# Nanobody design against a bacterial SnoaL-like domain protein

Target, a bacterial SnoaL-like domain-containing protein: MALTEQKFKTWLSAYGRAWEARDGTAFAKLFADNALYYWTPFAEPKKGPAEIAAAFLAASNGQREIDFGARVLYVQAQLGAAHWSCAFTRARTGRRVHLDGVLVVQFDDGGKALSLREWWHTDER

Starting nanobody (VHH): QVQLQESGGGLVQAGGSLRLSCAVSGITFSDLNLYWYRQAPGKQRELVAIIVDKDFALYADSAKGRFTISRDNTKNTVYLQMDNLKPEDTAVYYCNAFDDDDNYWGQGTQVTVSS

The predicted pose of the binder on its target:
């Protein structure tokens, strides 16, 4: 079935809630068994929910007061693009980090991400 | 002091089975996310399996359908049951966990699968 804006918003909300809770199980369930997660354009993608969950748990370790937001930019066929932001406090330093970026997701027919690509910038104060 | 100690490796013929164990001490075990990695000679360490949030298991493609991760909270031990072993599974297998501050690794246990 084709992706709708509402289905994409629901997926983005689940993505954000999983990150805010640092919930590896919820995060893993967003992805298809053969998903490719392109964390940055410079590295090999994480392949499948196990690698994705491991990377997510490692990256979110030490983040506190996590605040995610997203706005849909584009939906057509099985593809969605969104502008997103995330702010969090590093537990080790107490510094506030702000991420601002774009993500592009390609979905399977069951609403799981097959491909997720991210581009983002960071500001830390 | 946190310690992870793997056991159960050895030499096995292709098609055989092994059960690896990792005993964990010095940290609260029951809510810990637990990982199995392996490293073959000349290759990078790769994820094999993860158990998240007590009992949600996920597997790398190379392990799906053949390996099972499990945990026993009464023994503070995580297991990797490996069935239908292949020569490509030959590697040192490492148990891993981390908390907010540190990443903990065992010393590894060798698995050798002969053809």
């Amino acid at each position: 079935m084709a992706l709708t804006e509402q289905k994409f918003k629901t997926w983005l909300s689940a993505y954000g809630r999983a990150w805010e809770a640092r919930d590896g199980t919820a995060f893993a369930k967003l992805f298809a068994d053969n998903a490719l997660y392109y964390w940055t354009p410079f590295a090999e993608p994480k392949k499948g929910p196990a690698e994705i969950a491991a990377a997510f748990l490692a990256a979110s370790n030490g983040q506190r007061e996590i605040d995610f937001g997203a706005r849909v930019l584009y939906v057509q066929a099985q593809l969605g693009a969104a502008h997103w932001s995330c702010a969090f406090t590093r537990a080790r330093t107490g510094r506030r980090v702000h991420l601002d970026g774009v993500l592009v997701v390609q979905f399977d027919d069951g609403g799981k991400a097959l491909s997720l690509r991210e581009w983002w910038h960071t500001d830390e104060r | 002091q946190v310690q992870l100690q793997e056991s159960g490796g050895g030499l096995v013929q292709a098609g055989g089975s092994l059960r690896l164990s990792c005993a964990v001490s010095g940290i609260t075990f029951s809510d810990l996310n637990l990982y199995w990695y392996r490293q073959a000679p000349g290759k990078q360490r790769e994820l094999v399996a993860i158990i998240v949030d007590k009992d949600f298991a996920l597997y790398a493609d190379s392990a799906k359908g053949r390996f099972t991760i499990s945990r026993d909270n009464t023994k503070n031990t995580v297991y990797l049951q490996m069935d239908n072993l292949k020569p490509e599974d030959t590697a040192v297998y490492y148990c891993n966990a981390f908390d907010d501050d540190d990443n903990y690794w065992g010393q590894g246990t060798q698995v050798t699968v002969s053809s």

The target site combines helical residues (Gly24, Thr25, Ala28 and a stretch from Ala50 to Ala58) with loop residues including Arg22, Asp23, Asn61, Gly62, Arg64 and Arg92. Numbering is sequential along each chain.

All structures and binding outcomes here are computed, not measured. Each trial changes the template, the best design so far. Changed residues belong to the nanobody, and the partners they touch belong to the target.

## Trial 1: Phe56 to Gln

Phe56, in CDR2, rests against target Thr25 and Lys29. There is reason to expect that Gln makes binding stronger, and the variant becomes the template. Gln56 only grazes Thr25, and binder Ile50 and Leu58 lose some packing. A polar residue may suit these polar neighbors, but the contacts do not explain the gain.

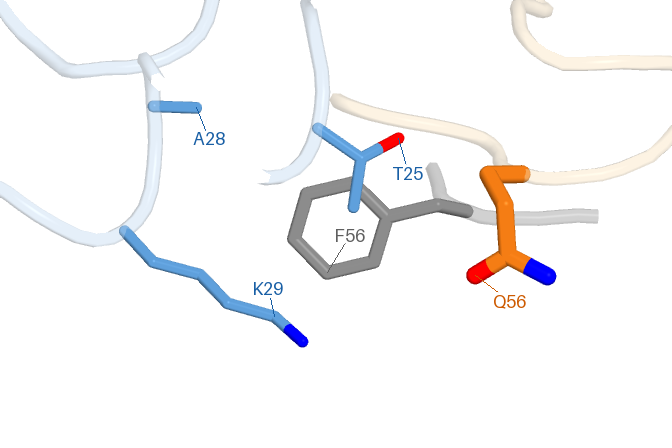
Phe56 to Gln near target Thr25 and Lys29, with the old side chain gray, the new one orange and target residues blue. Here and below, any dashes link polar atoms that lie close in one sampled model; only those that persist from model to model count as bonds in the text.

## Trial 2: Leu58 to Phe, Phe98 to Gln, Asp101 to Gln

Leu58 in CDR2 touches target Ala50. In CDR3, Phe98 covers Leu57, Ala58 and Asn61, while Asp101 brushes Asn61 and Arg92. These changes probably leave the nanobody binding far less tightly, so the template stays. Phe58 still meets Ala50, but neither Gln holds a contact, and binder Asp99 loses its backbone hydrogen bond to Asn61. CDR3 seems to have loosened.

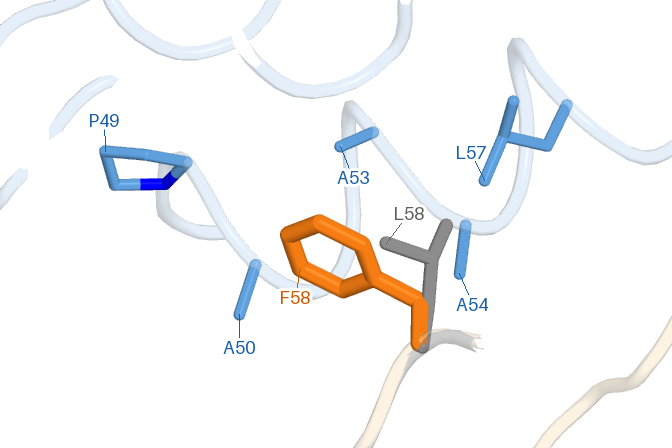
Leu58 to Phe near target Pro49 and Ala50, with the old binder laid onto the new pose.

## Trial 3: Asp53 to Arg, Phe98 to Leu, Asp100 to Ser

Asp53 in CDR2 hydrogen-bonds to target Thr25, close to the like-charged Asp23. Phe98 covers Leu57, Ala58 and Asn61, and Asp100 in CDR3 touches Gly62 and forms salt bridges with Arg22 and Arg64. Predicted engagement of the target wanes, and the changes are dropped. Arg53 skims Ala21, Leu98 reaches only Ala58, and Ser100 makes a backbone hydrogen bond to Asn61. A new salt bridge from binder Asp101 to Arg92 apparently cannot offset the losses.

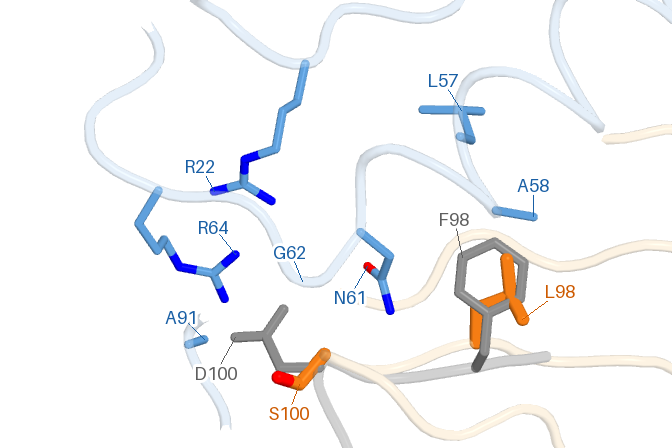
Asp100 to Ser and Phe98 to Leu near target Arg22, Ala58, Asn61 and Arg64.

## Trial 4: Phe98 to Tyr

This adds a hydroxyl to the ring lying against target Leu57, Ala58 and Asn61. The modelled interface is less stable, and Phe stays. Tyr98 loses Leu57, and binder Asp100 loses Gly62. The hydroxyl may fit poorly on this largely nonpolar patch and shift the loop.

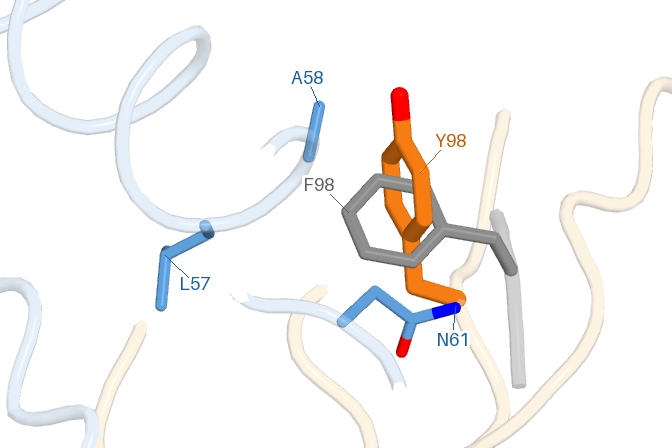
Phe98 to Tyr beside target Leu57, Ala58 and Asn61.

## Trial 5: Asn33 to Phe, Ile50 to Leu, Phe98 to Ser

Asn33 in CDR1 grazes target Leu57, Ile50 in CDR2 lightly touches Ala50, Ala53 and Ala54, and Phe98 covers Leu57, Ala58 and Asn61. All told, the variant is predicted to bind much more weakly and is set aside. It has no reliable placement on the target. All three positions face one helix, so any of the changes could spoil the fit.

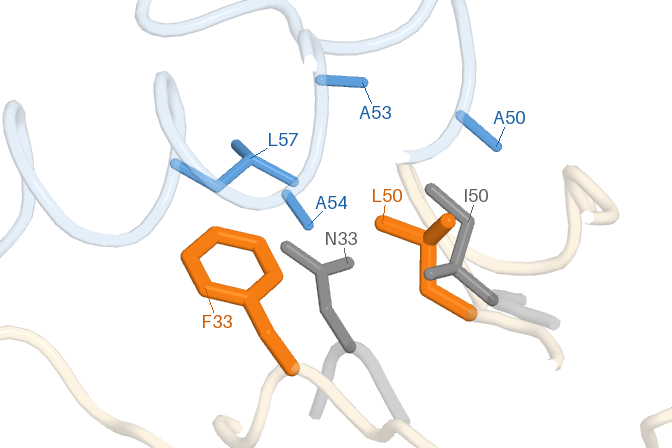
Ile50 to Leu and Asn33 to Phe near target Ala50, Ala53, Ala54 and Leu57.

## Trial 6: Lys54 to Asp

Lys54, in CDR2, has no lasting target contact. There is reason to expect that Asp makes binding much weaker, and the template stands. No dependable pose emerges, and lost contacts cannot explain this. Possibly a run of Asp53, Asp54 and Asp55 puts too much negative charge near target Asp23.

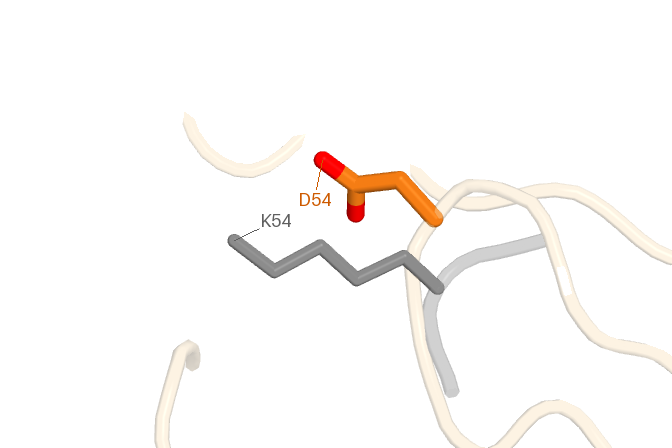
Lys54 to Asp, with no target residue close enough to be drawn.

## Trial 7: Val52 to Phe

Val52, in CDR2, leans on target Leu57. Phe probably leaves the nanobody binding more tightly, and it is carried forward. The ring keeps Leu57 and extends to Gly24 and Thr25, while binder Ile50 regains Ala50 and Ala54. Binder Asp53 loses both its bond to Thr25 and its closeness to Asp23. The ring likely fills space between the helical stretches that Val leaves open.

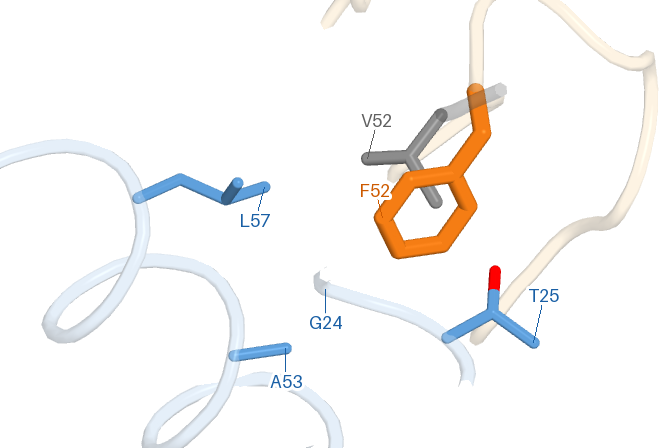
Val52 to Phe among target Gly24, Thr25, Ala53 and Leu57.

## Trial 8: Asp55 to Gly, Gln56 to Asn, Asp101 to Glu

Gln56 grazes target Thr25, and neither Asp55 in CDR2 nor Asp101 has a steady partner here. Computed engagement intensifies, making this the template. Asn56 hydrogen-bonds to Thr25, Glu101 makes a backbone hydrogen bond to Arg92, and Gly55 stays out of contact. The new bonds or the reduced negative charge could each help.

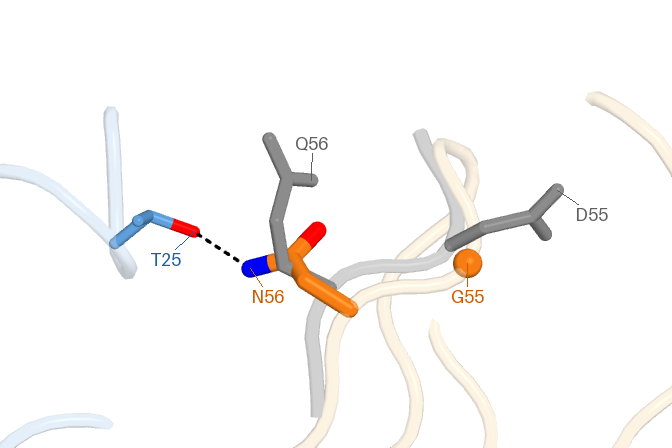
Gln56 to Asn and Asp55 to Gly near target Thr25.

## Trial 9: Asp31 to Glu, Leu58 to Val, Phe98 to Tyr

Asp31 in CDR1 has no stable partner, Leu58 touches target Ala50, and Phe98 covers Leu57, Ala58 and Asn61. The predicted interface is far less stable, so nothing is kept. The pose is too uncertain to interpret. Tyr98 is a suspect, given Trial 4, but the other changes may contribute.

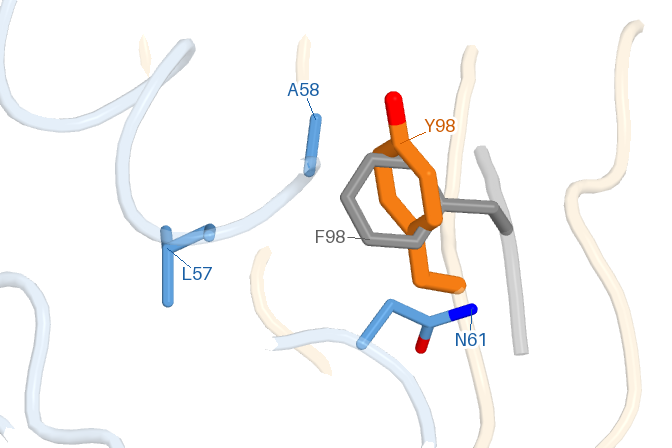
Phe98 to Tyr near target Leu57, Ala58 and Asn61.

## Trial 10: Leu58 to Val, Phe98 to Tyr, Asp99 to Glu

Leu58 and Phe98 sit as before, and Asp99 in CDR3 makes a backbone hydrogen bond to target Asn61. Overall, the variant is expected to bind far more weakly and is discarded. Again no trustworthy pose appears. The shared Val58 and Tyr98 pair may be responsible, leaving the effect of Glu99 unknown.

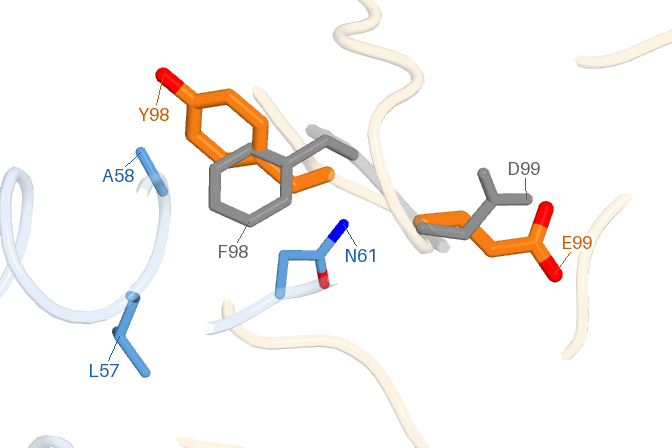
Phe98 to Tyr and Asp99 to Glu near target Leu57, Ala58 and Asn61.

## Trial 11: Tyr35 to Ser, Leu58 to Asp, Phe98 to Leu

Tyr35 in CDR1 rests on target Ala54, Leu58 on Ala50, and Phe98 on Leu57, Ala58 and Asn61. There is reason to expect much weaker binding, and the template is unchanged. Ser35 loses contact, Asp58 sets a charge against Ala50, and Leu98 misses Asn61. Binder Lys54 gains a salt bridge with Asp23, but Asp100 loses the one with Arg64. Poorer nonpolar cover of the helix is a plausible cause.

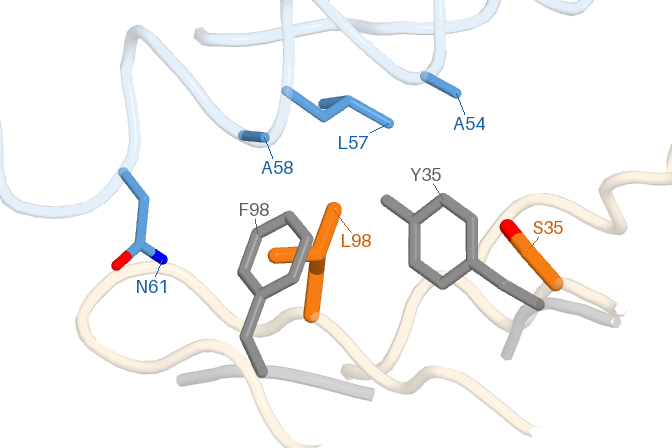
Phe98 to Leu and Tyr35 to Ser along target Ala54, Leu57, Ala58 and Asn61.

## Trial 12: Tyr59 to Arg, Asp99 to Asn, Asp100 to Ile

Tyr59 in CDR2 brushes target Ala50, and Asp99 bonds to Asn61. Asp100 pairs with Arg22 and Arg64 and hydrogen-bonds to the Gly62 backbone. The variant probably binds far less tightly and is not kept. Arg59 and Asn99 preserve the old contacts, while Ile100 touches Gly62 and Ala91 and makes a backbone hydrogen bond to Arg92. The missing salt bridges are the likeliest cost.

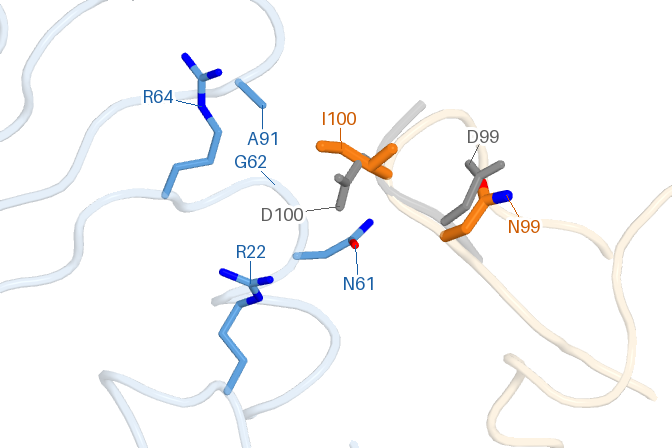
Asp100 to Ile and Asp99 to Asn near target Arg22, Asn61, Gly62 and Arg64.

## Trial 13: Asp99 to Ile, Asp100 to Pro, Glu101 to Leu

These CDR3 acids engage target Asn61, Arg22, Gly62, Arg64 and Arg92. Modelled engagement falls sharply, and the template stays. The variant finds no convincing pose. Stripping negative charge opposite the arginines probably hurts, and Pro may also distort the loop.

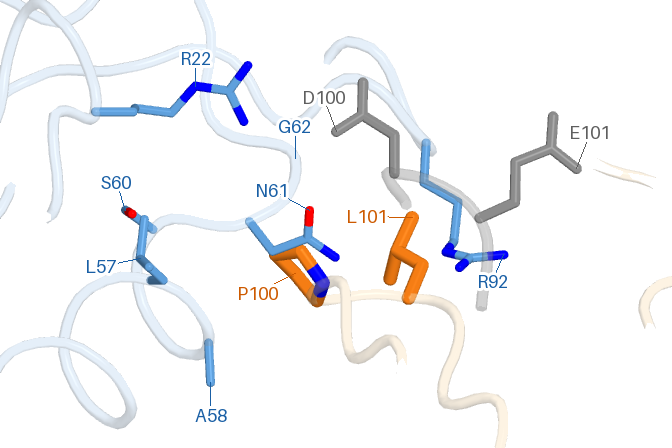
Asp100 to Pro and Glu101 to Leu near target Arg22, Asn61 and Arg92, with the variant laid onto the earlier design's pose.

## Trial 14: Phe52 to Leu, Phe98 to His, Glu101 to Met

Phe52 lies against target Gly24 and Thr25, Phe98 covers Leu57, Ala58 and Asn61, and Glu101 bonds to Arg92. The interface is predicted to be much less stable, so the changes are dropped. Leu52 retains only Thr25 and His98 only Asn61, while Met101 keeps the backbone bond and rests against Arg92. Reduced packing at both former Phe positions may explain the decline.

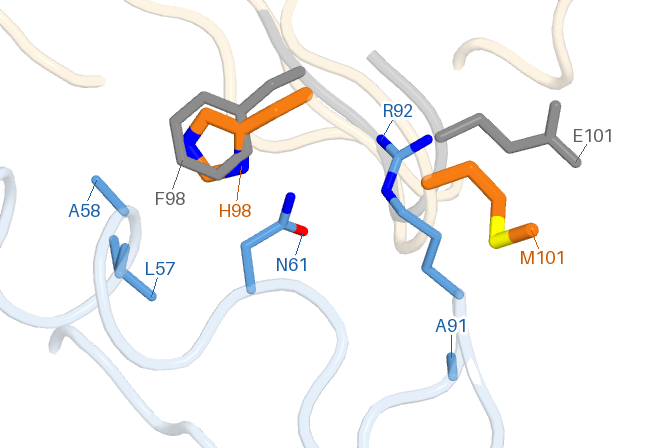
Phe98 to His and Glu101 to Met near target Leu57, Asn61 and Arg92.

## Trial 15: Asp53 to Lys, Lys54 to Asp, Leu58 to Val

Asp53 and Lys54 have no steady partners, and Leu58 touches target Ala50. All told, the variant is predicted to bind more strongly and becomes the template. Lys53 stays free, Val58 keeps Ala50, and Asp54 hydrogen-bonds to Thr25 despite nearby Asp23. Binder Asn56 now simply rests on Thr25, and Phe52 gains Ala53. Unlike in Trial 6, Asp54 is flanked by Lys and Gly, which may make its charge tolerable. No change is tested alone on this template.

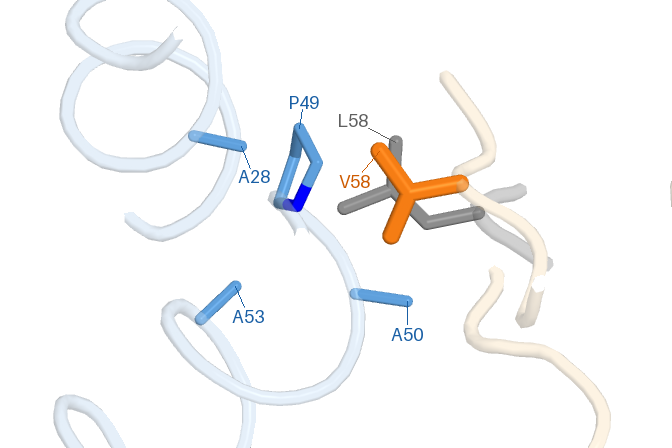
Leu58 to Val near target Ala28, Pro49, Ala50 and Ala53.

## Trial 16: Phe52 to Asn

Phe52 spans target Gly24, Thr25, Ala53 and Leu57. There is reason to expect that Asn makes binding far weaker, and Phe is retained. Asn52 only skims Asp23 and Thr25, while binder Asp54 and Asp100 lose their hydrogen bonds to Thr25 and Gly62. A small polar side chain apparently cannot fill the space.

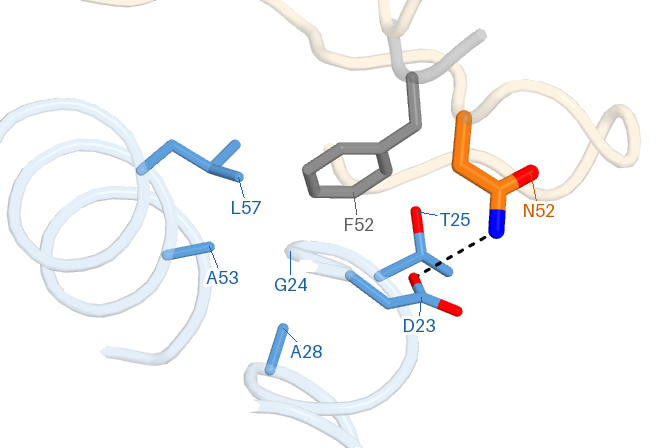
Phe52 to Asn among target Asp23, Gly24, Thr25, Ala53 and Leu57.

## Trial 17: Asp100 to Tyr

Asp100 pairs with target Arg22 and Arg64 and bonds to the Gly62 backbone. Tyr probably leaves the nanobody binding much less tightly, so Asp stays. The ring lies against Ala91 and Arg92 instead. This single change suggests that packing cannot replace the charge pairing, consistent with the Ser, Ile and Pro variants.

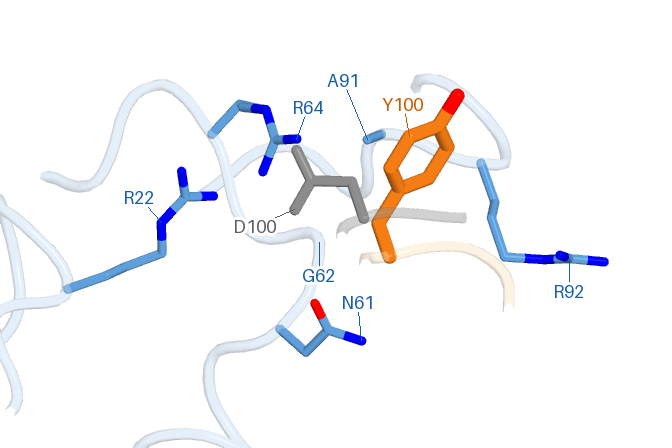
Asp100 to Tyr near target Arg22, Arg64, Ala91 and Arg92.

## Trial 18: Asn33 to Phe, Phe52 to Trp, Tyr59 to Leu

Asn33 touches target Leu57, Phe52 spans Gly24, Thr25, Ala53 and Leu57, and Tyr59 brushes Ala50. Predicted engagement drops steeply, and the template holds. No credible pose is found. Two enlarged side chains near Leu57 may crowd the interface, though neither is tested alone.

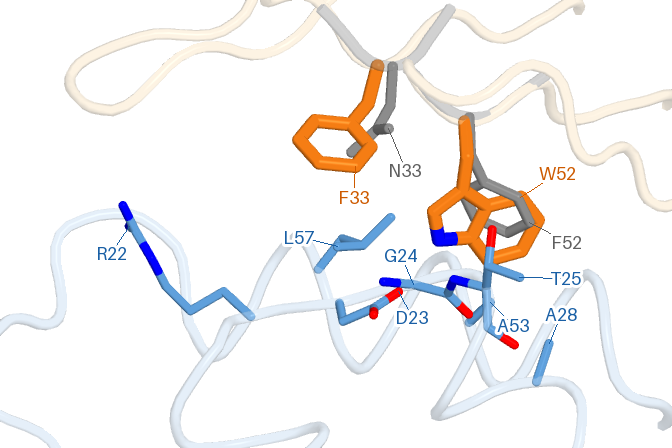
Phe52 to Trp and Asn33 to Phe near target Gly24, Thr25 and Leu57, with the variant laid onto the earlier design's pose.

## The resulting design

The best design comes from Trial 15. It has a confidently modelled interface and is predicted to bind far better than the start. It carries Phe52, Lys53, Asp54, Gly55, Asn56, Val58 and Glu101.

Final sequence: QVQLQESGGGLVQAGGSLRLSCAVSGITFSDLNLYWYRQAPGKQRELVAIIFKDGNAVYADSAKGRFTISRDNTKNTVYLQMDNLKPEDTAVYYCNAFDDEDNYWGQGTQVTVSS

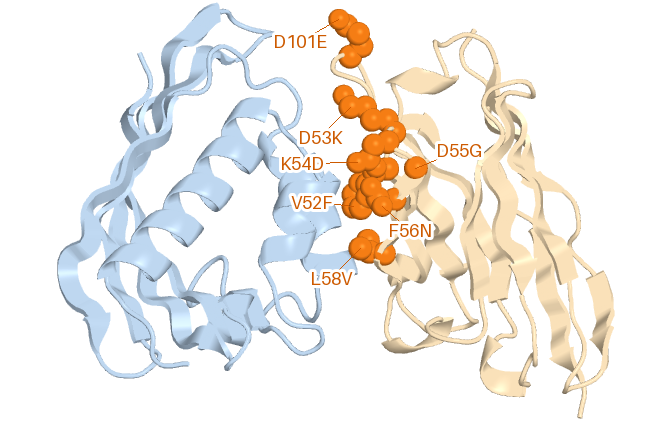
The final complex, with the target pale blue, the binder pale orange and side chains that differ from the start as orange spheres.

## What the target wants from a binder

The predictions favor nonpolar cover of the target's alanine-rich helix, supplied by binder Tyr35, Leu47, Ile50, Val58 and Phe98, with Asn33 against Leu57. They favor Phe at binder position 52, linking that helix to target Gly24 and Thr25. Small polar residues at binder positions 54 and 56 suit Thr25. In CDR3, they favor Asp100 opposite target Arg22 and Arg64, supported by the backbone bond from Asp99 to Asn61.

They disfavor replacing Phe98, even with Tyr, putting a small polar residue at 52, removing the charge at 100, and making 53 through 55 all acidic. Phe at binder position 33 also looks risky, although it appears only alongside other changes.